Target: a Polyketide cyclase / dehydrase and lipid transport protein from Bacillota; the chain shown may be one domain of it.

Target sequence: MKNSLRKEYIHKIDIRGDNMTIFKLFCPIAEKDWVPGWECNMLYSESGIAEKNCVFTTKHQANMTDDIWLCSIYNPGVEVEYVRTTPEYFVTVINIKTLHLNDVTECTVKYTHTALTEGGAIFIENHFTEEMFIKQIVSWQDEISAYLKSQIVECI

Binder, starting design, a minibinder and the first baseline: GLKLKFSPSEEKFAEKLIAGKVEGSEEELEAVQSLVEYLEKVENEKISEESLEKLREILKAAGNALNEPEKYGKAFVESMKKLAFAIMRIIDKN

Structure prediction before any mutation:
């Protein structure tokens, strides 16, 4: 297979909080609340939030083609998976599993990048590195924790 | 195939990018924008292997530079993204 390249990264973070509460944050609508600068366009969802087979897009700046996302797995409190296509260069499968451990939720995140073209493979090798992946997932731990803390204050 | 010919400012920028020495200055911003415009004009041309190899080197360097976007202004980061995708389009069409 010409130009086939696949990179797979797995990283685990622990987030203090209720499993279902944290699981629901891995939704493009909920991410507007905790991911700085996150924007998306939900094209189809019967519930209006993440659900199996929902489709949404995210914009690339500067008139590039949008990323197209499909939610391929939605098992509440257990597992969610998104297939993100960056036409026509690569596909990234994003799998998130949550496990309740007393007062901590263990989130296991896996990114699987597959190149569709030579240009896509070069970009994966030089931009989608394991170091950058780990940095991103660790930042989710901080961002979600800060968001949950702010919600406790507002509810009280 | 077409041998790509960069302007002096575009060539200087490409060399600095490959060396990992870009700083996101106003001059570099103008150079990357100029390079993107040039590459968009030649996007559908059959490109020489020598020039394709140069584009591969520039794409590698752009990908690496984009790993530290905090070093640069927003306009420079956006222009570097445009550069990376303009190069990918050329590589993939050739």

All structures and outcomes below were calculated by computer; none was measured in a laboratory.

## Step 1: N67H + D92S

Both replacements fell on binder residues with polar contacts. N67, in helix 3, hydrogen-bonded to the target's H127 and to the backbone of N126, and lay against H127 and M132. D92, in helix 4, hydrogen-bonded to T117 and to the backbone of G119. The pair put histidine at 67 and the shorter, uncharged serine at 92.

The double variant was predicted to bind much more weakly than the baseline, which stayed as it was. The model could not place the variant reliably, so its new contacts are unknown. Losing the charge of D92 may have contributed, but the two replacements were not separated.

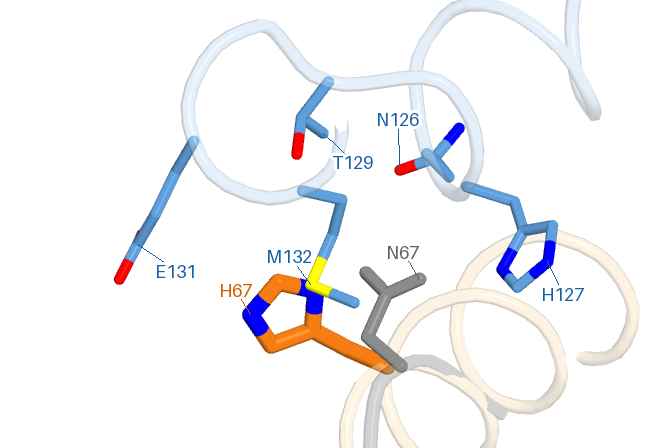
Close-up of N67H, with the old side chain in gray, the new one in orange and target residues, including N126, H127 and M132, in blue. Only one of the repeated predictions is pictured each time, with dashes for its possible hydrogen bonds; the text goes by what most predictions agree on, which may be fewer bonds.

## Step 2: M88D + D92A

M88, in helix 4, sat against the target's Y89, G119 and F123. D92, further along the same helix, held its hydrogen bonds to T117 and the G119 backbone. Here a nonpolar side chain became acidic at 88, and an acidic one became a small methyl group at 92.

The predicted effect was strongly negative, and the baseline was kept. Again the modelled placement was too uncertain to read contacts from. A likely reason is that a charge at 88 suits the aromatic rings of Y89 and F123 poorly, though D92A may have done as much harm.

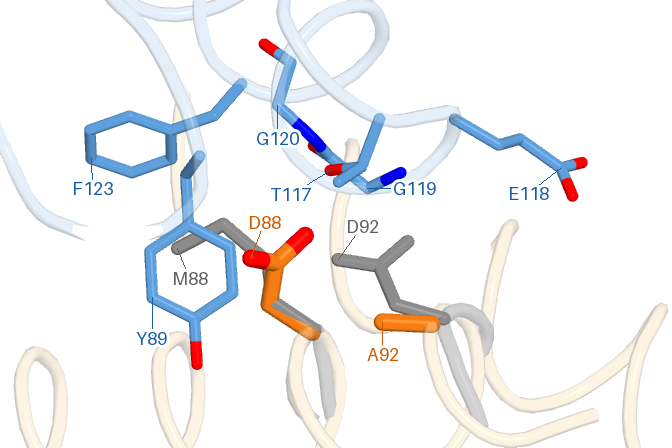
Close-up of M88D and D92A, with target residues Y89, T117, G119 and F123 among those drawn.

## Step 3: G63A + N64K

These neighbors sit in helix 3. G63 had no side chain to offer, but its backbone hydrogen-bonded to the target's H127. N64 only grazed N126. The replacements added a methyl group at 63 and a long, positively charged side chain at 64.

By the model, this version was more likely to bind than the baseline, and it became the new baseline, carrying A63 and K64 forward. A63 kept the backbone bond to H127 and gained contact with F123 and N126, while K64 now rested against N126. The added contact surface probably helped; how much each replacement gave is unknown.

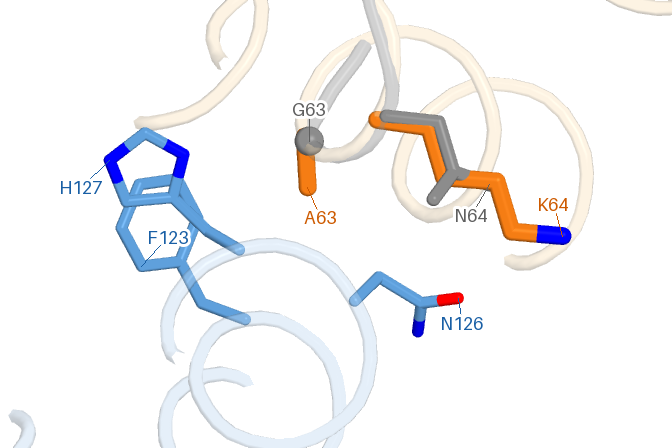
Close-up of G63A and N64K, with target residues F123, N126 and H127.

## Step 4: K60H + A63P

K60, in helix 3, lay along the target's N126. A63, one of the residues just carried forward, touched F123 and N126 and kept its backbone bond to H127. Histidine came in at 60 and proline at 63.

Predicted binding was weaker, plainly though not drastically, and the baseline held. H60 touched I122 instead of N126. P63 still met F123 and N126 but lost the backbone bond. Elsewhere the binder's L66 gained contact with F123 and H127, while R56 lost I122. Proline's rigid ring fits poorly at most helix positions, which may have counted against it, but H60 cannot be ruled out.

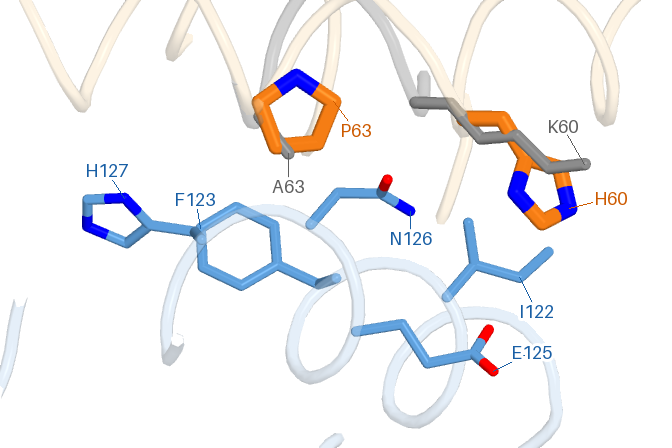
Close-up of A63P and K60H, with target residues I122, F123, N126 and H127 among those drawn.

## Step 5: L66A + D92Y

L66, in helix 3, made only light contact with the target's F123 and H127. D92 was still bonded to T117 and the G119 backbone. The first replacement trimmed a side chain; the second exchanged a compact acid for a large aromatic ring.

The pair was predicted to be highly damaging, so the baseline did not change. The modelled binder shifted on the target. Y92 bonded to E88 and touched E88 and T117, but the bond to G119 was gone. A63 lost its backbone bond to H127, K64 its contact with N126, and F85 its contact with Y89. Tyrosine's bulk may have forced the shift, although L66A was present too.

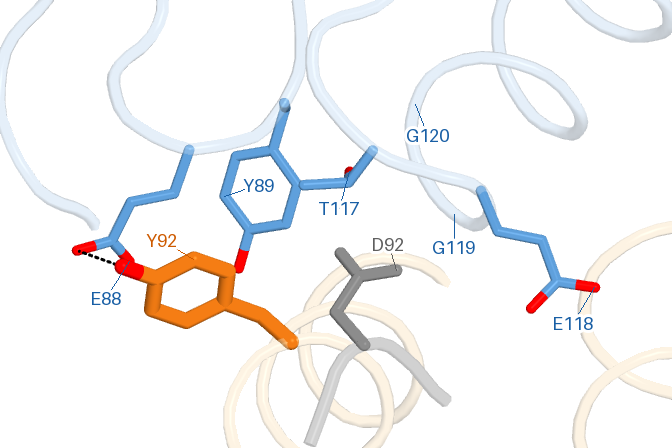
Close-up of D92Y, with target residues E88, Y89, T117 and G119 among those drawn.

## Step 6: K64Y + K82L

K64, in helix 3, lay against the target's N126. K82, in helix 4, came only lightly near A62 and N63. Both replacements removed a positive charge, one for an aromatic ring and the other for a nonpolar chain.

By the model, the variant was far less likely to bind than the baseline, which was retained. No dependable placement emerged, so the contacts cannot explain the result. Loss of positive charge is one possible reason, and the two positions cannot be told apart.

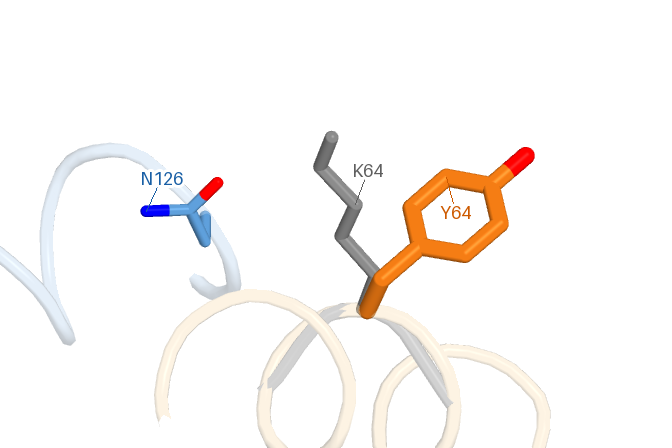
Close-up of K64Y, with target residue N126.

## Step 7: N44G + F85D

N44 sits in a loop of the binder and had no lasting contact with the target. F85, in helix 4, packed its ring against M64, T86 and Y89. The replacements were glycine at 44 and a small acid at 85.

Together they were predicted to be tolerated, with binding about level with the baseline; neither was carried forward. D85 gave up M64 and T86 but formed hydrogen bonds to Y89 through both its side chain and its backbone. These polar bonds may have made up for the lost nonpolar contact.

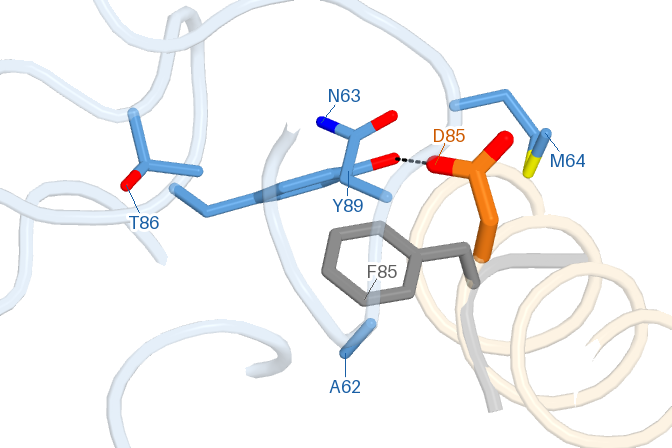
Close-up of F85D, with target residues M64, T86 and Y89 among those drawn.

## Step 8: A63I + K81D

A63 touched the target's F123 and N126 and held its backbone bond to H127. K81, in helix 4, had no lasting contact. Isoleucine enlarged the nonpolar side chain at 63, and aspartate reversed the charge at 81.

The predicted effect was close to nil, and the baseline remained. I63 reached I122, F123, N126 and H127, but its backbone bond was lost. D81 bonded to the backbone of A62 and touched that residue, while K64 let go of N126. Gains and losses may simply have balanced.

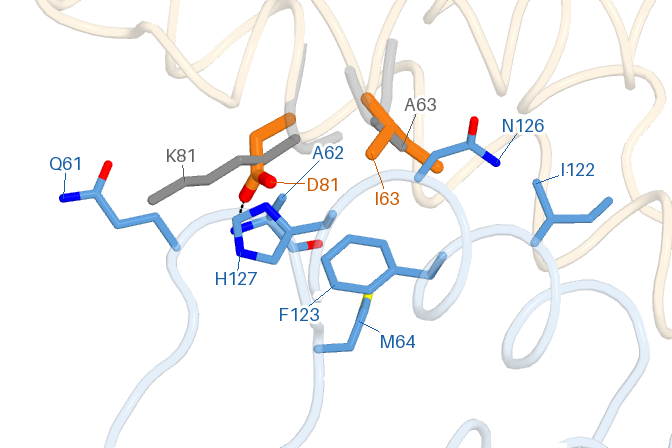
Close-up of A63I and K81D, with target residues A62, I122, F123, N126 and H127 among those drawn.

## Step 9: E40D + A63R

E40, in helix 2, brushed the target's N63. A63 was in its usual place against F123 and N126. Aspartate shortened the acid at 40, while arginine brought length and positive charge to 63.

Binding was predicted to be much weaker than the baseline's, and the baseline stood. The variant had no trustworthy modelled placement. Arginine's charge probably sits badly beside nonpolar F123, but E40D was not tested apart from it.

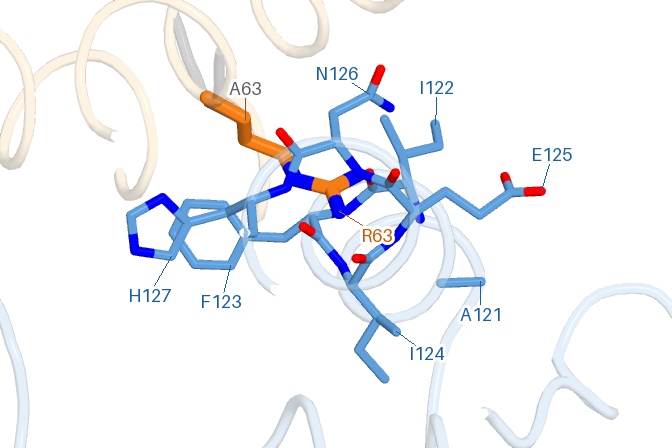
Close-up of A63R, with target residues I122, F123, N126 and H127 among those drawn.

## Step 10: R56P + E78A

R56, in helix 3, formed a salt bridge with the target's E118 and lay on I122. E78, in helix 4, made slight contact with Q61. Both replacements removed a charge, with proline at 56 and alanine at 78.

The model rated the variant about equal to the baseline, which was left unchanged. P56 barely met I122, and the salt bridge was gone; A78 still grazed Q61. The bridge may therefore add little, unless E78A offset its loss.

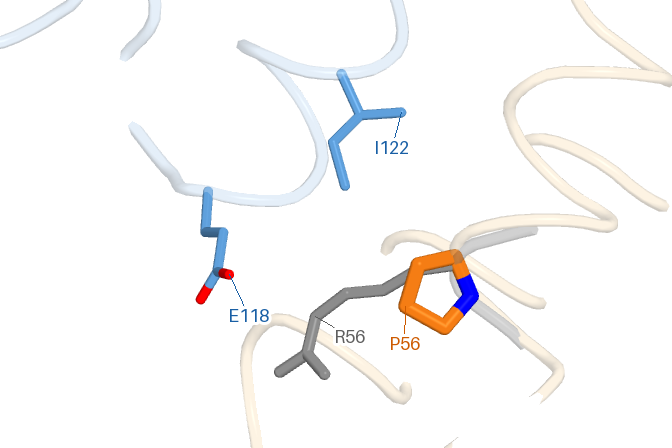
Close-up of R56P, with target residues E118 and I122.

## Step 11: K60Y + E70L

K60 lay against the target's N126. E70, in a loop after helix 3, was lightly in touch with K135, a residue of opposite charge. Tyrosine was placed at 60 and leucine at 70.

This pair was predicted to bind far more weakly, leaving the baseline in place. Y60 contacted both I122 and N126, more than the lysine had, whereas L70 had no lasting contact. Losing a negative charge near K135 is a possible reason, but the contacts do not settle it.

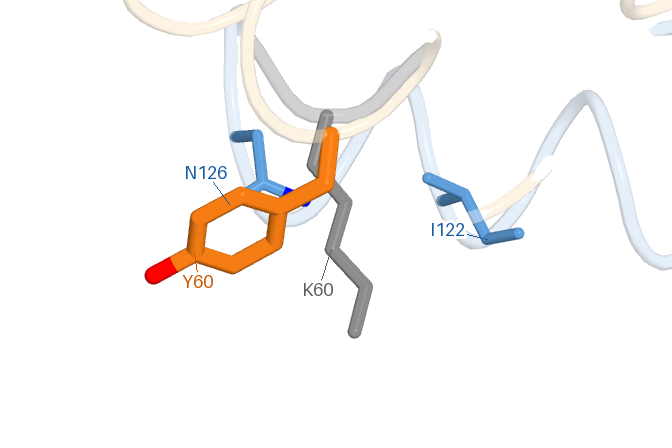
Close-up of K60Y, with target residues I122 and N126.

## Step 12: E40S + A84L

E40 again had only its slight contact with the target's N63. A84, in helix 4, was small and just reached F123. Serine removed the charge at 40, and leucine added bulk at 84.

The replacements were predicted to be very damaging together, and the baseline was kept. S40 had no lasting contact. L84 packed more fully on F123, but A63 lost its own contact there. The larger side chain may have crowded its neighbor, though E40S could also have contributed.

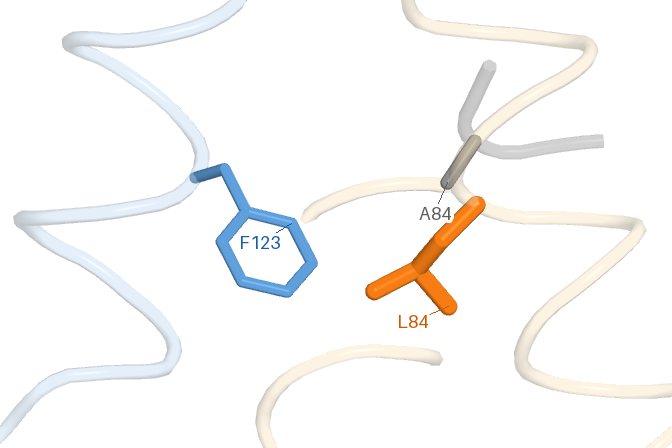
Close-up of A84L, with target residue F123.

## Step 13: K64H + N67M

K64 rested on the target's N126. N67 bonded to H127 and to the N126 backbone, and touched H127 and M132. Histidine replaced the lysine, and nonpolar methionine replaced the asparagine.

By the model, binding became much less likely, and the baseline was unchanged. H64 only skimmed N126. M67 kept M132 but lost both hydrogen bonds, which its nonpolar side chain could not replace. That is a probable cause, with a share possibly due to K64H.

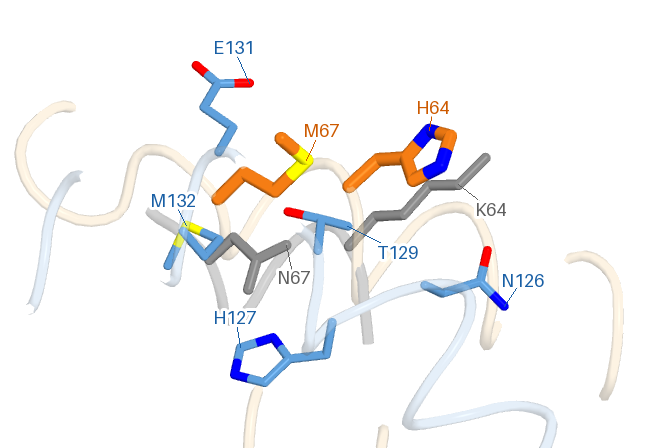
Close-up of N67M and K64H, with target residues N126, H127 and M132 among those drawn.

## Step 14: F85M + R89Q

F85 packed on the target's M64, T86 and Y89. R89, one turn further along helix 4, lightly touched Y89. Methionine kept position 85 nonpolar without the ring, and glutamine took the charge from 89.

Predicted binding fell far below the baseline, which was retained. With no reliable placement for the variant, the contacts offer no explanation. Loss of the ring at 85 or of the charge at 89 could be responsible.

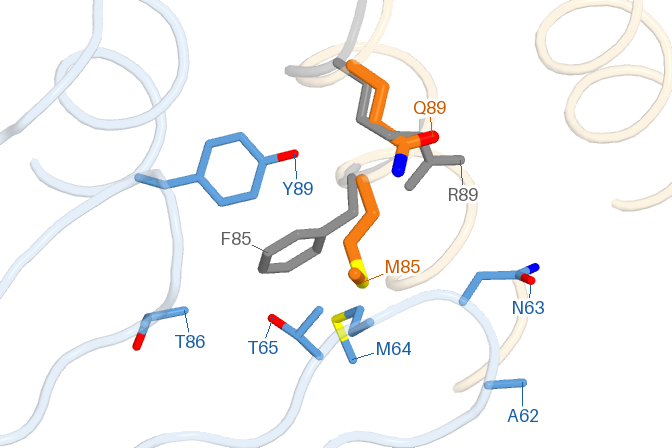
Close-up of F85M and R89Q, with target residues M64, T86 and Y89 among those drawn.

## Step 15: A63L + R89K

A63 contacted the target's F123 and N126 and held the backbone bond to H127. R89 still only grazed Y89. Leucine enlarged the nonpolar side chain at 63, while lysine preserved the positive charge at 89.

The pair was predicted to be advantageous and became the new baseline, carrying L63 and K89 forward. L63 spread over I122, F123, N126 and H127, although the backbone bond disappeared; K89 touched Y89 as lightly as before. Greater nonpolar contact is the likely reason. I63 had reached the same residues without a gain, but alongside K81D, so side-chain shape and partner effects remain tangled.

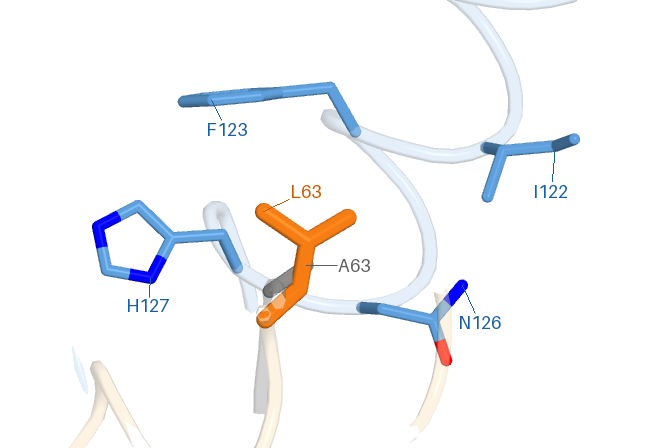
Close-up of A63L, with target residues I122, F123, N126 and H127.

## Step 16: L59Q + K60R

L59, in helix 3, packed on the target's I122, and its neighbor K60 lay on N126. Glutamine made position 59 polar, while arginine kept the positive charge at 60.

The variant was predicted to bind much more weakly, so the baseline stayed. Q59 still touched I122 and R60 still touched N126. L63 even gained a backbone bond to H127, though F85 lost Y89. Polar glutamine probably suits nonpolar I122 less well than leucine, but K60R may have mattered too.

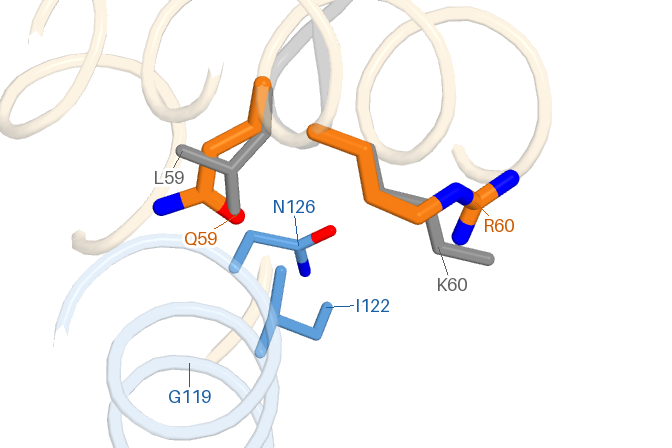
Close-up of K60R and L59Q, with target residues G119, I122 and N126.

## Step 17: L59S + L63Q

L59 covered the target's I122, and L63 lay across I122, F123, N126 and H127. Both leucines were exchanged for polar side chains, a small serine and a longer glutamine.

The predicted effect was strongly negative, and the baseline was not replaced. The model gave no firm placement from which to read contacts. Loss of nonpolar cover over I122 and F123 is a reasonable explanation, with the shares of the two positions unknown.

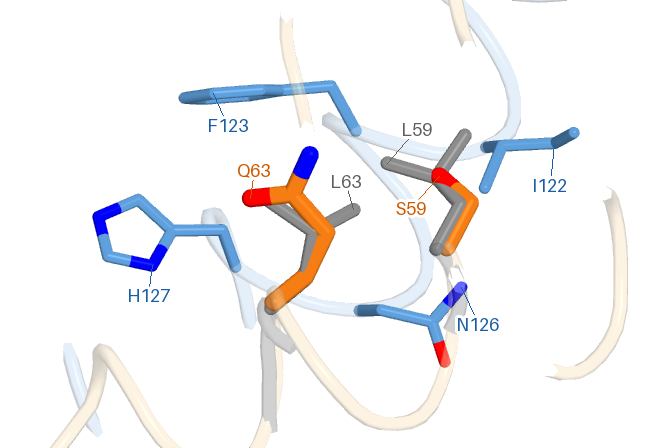
Close-up of L63Q and L59S, with target residues I122, F123, N126 and H127.

## Step 18: K82V + D92E

K82 had only slight contact with the target's N63. D92 held its bonds to T117 and the G119 backbone. Valine removed the charge at 82; glutamate kept the charge at 92 on a longer side chain.

By the model, the variant was much less likely to bind than the baseline. V82 had no lasting contact. E92 kept the bond to the G119 backbone and still touched T117, but no longer hydrogen-bonded to it. The extra length may explain that loss, though K82V clouds the comparison.

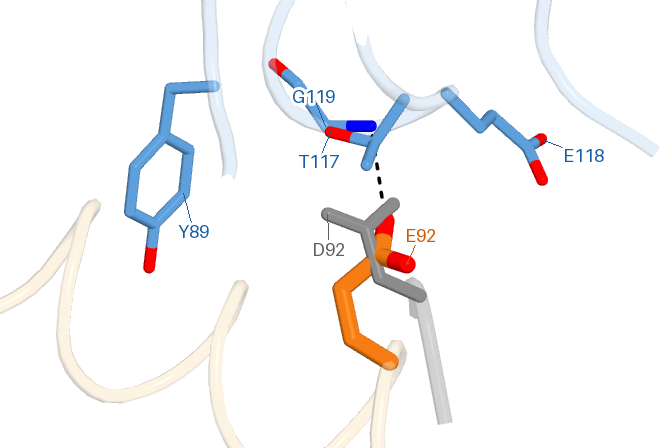
Close-up of D92E, with target residues Y89, T117, E118 and G119.

## The overall best

The baseline from step 15 remained the best design. It differs from the start by G63L, N64K and R89K, and its predicted binding is far stronger.

Final binder sequence: GLKLKFSPSEEKFAEKLIAGKVEGSEEELEAVQSLVEYLEKVENEKISEESLEKLREILKAALKALNEPEKYGKAFVESMKKLAFAIMKIIDKN

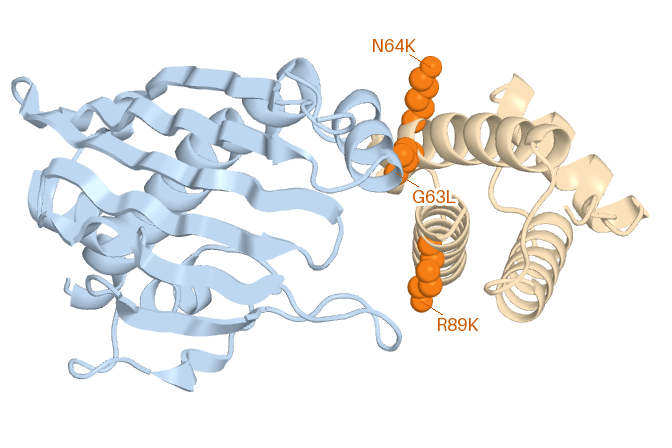
The whole final complex, with the target in pale blue, the binder in pale orange and the side chains that differ from the start as orange spheres.

## What this target wants from a binder

The predictions favor two binder helices, 3 and 4, set against the target's helical stretch from E118 to K135, with helix 4 also reaching Y89 and the loop around M64.

In helix 3, nonpolar side chains are favored at 59 and 63, facing I122 and F123. At 63, alanine and then leucine came with gains and isoleucine held level, while proline, arginine and glutamine came with losses. Asparagine is favored at 67, where it bonds to H127 and the N126 backbone. Lysine is the safest choice at 60 and 64, beside N126, since every replacement tried for those lysines came in a losing pair.

In helix 4, aspartate at 92 has the most consistent support: serine, alanine, tyrosine and glutamate all accompanied large predicted losses. Each had a partner, however, so the case is strong but not isolated. Methionine at 88 suits the nonpolar surface of Y89 and F123, and a charge there is best avoided. Phenylalanine works at 85; aspartate was tolerated there, while methionine appeared in a losing pair. Position 84 is probably best kept small.

The salt bridge from R56 to E118 looks dispensable. E40, L66, E70 and K82 touch the target lightly, yet changes there accompanied losses, so their roles remain open. Overall, the predictions favor nonpolar cover over I122 and F123, framed by well-placed polar bonds at 67 and 92, and they count against polar or charged side chains within that nonpolar patch.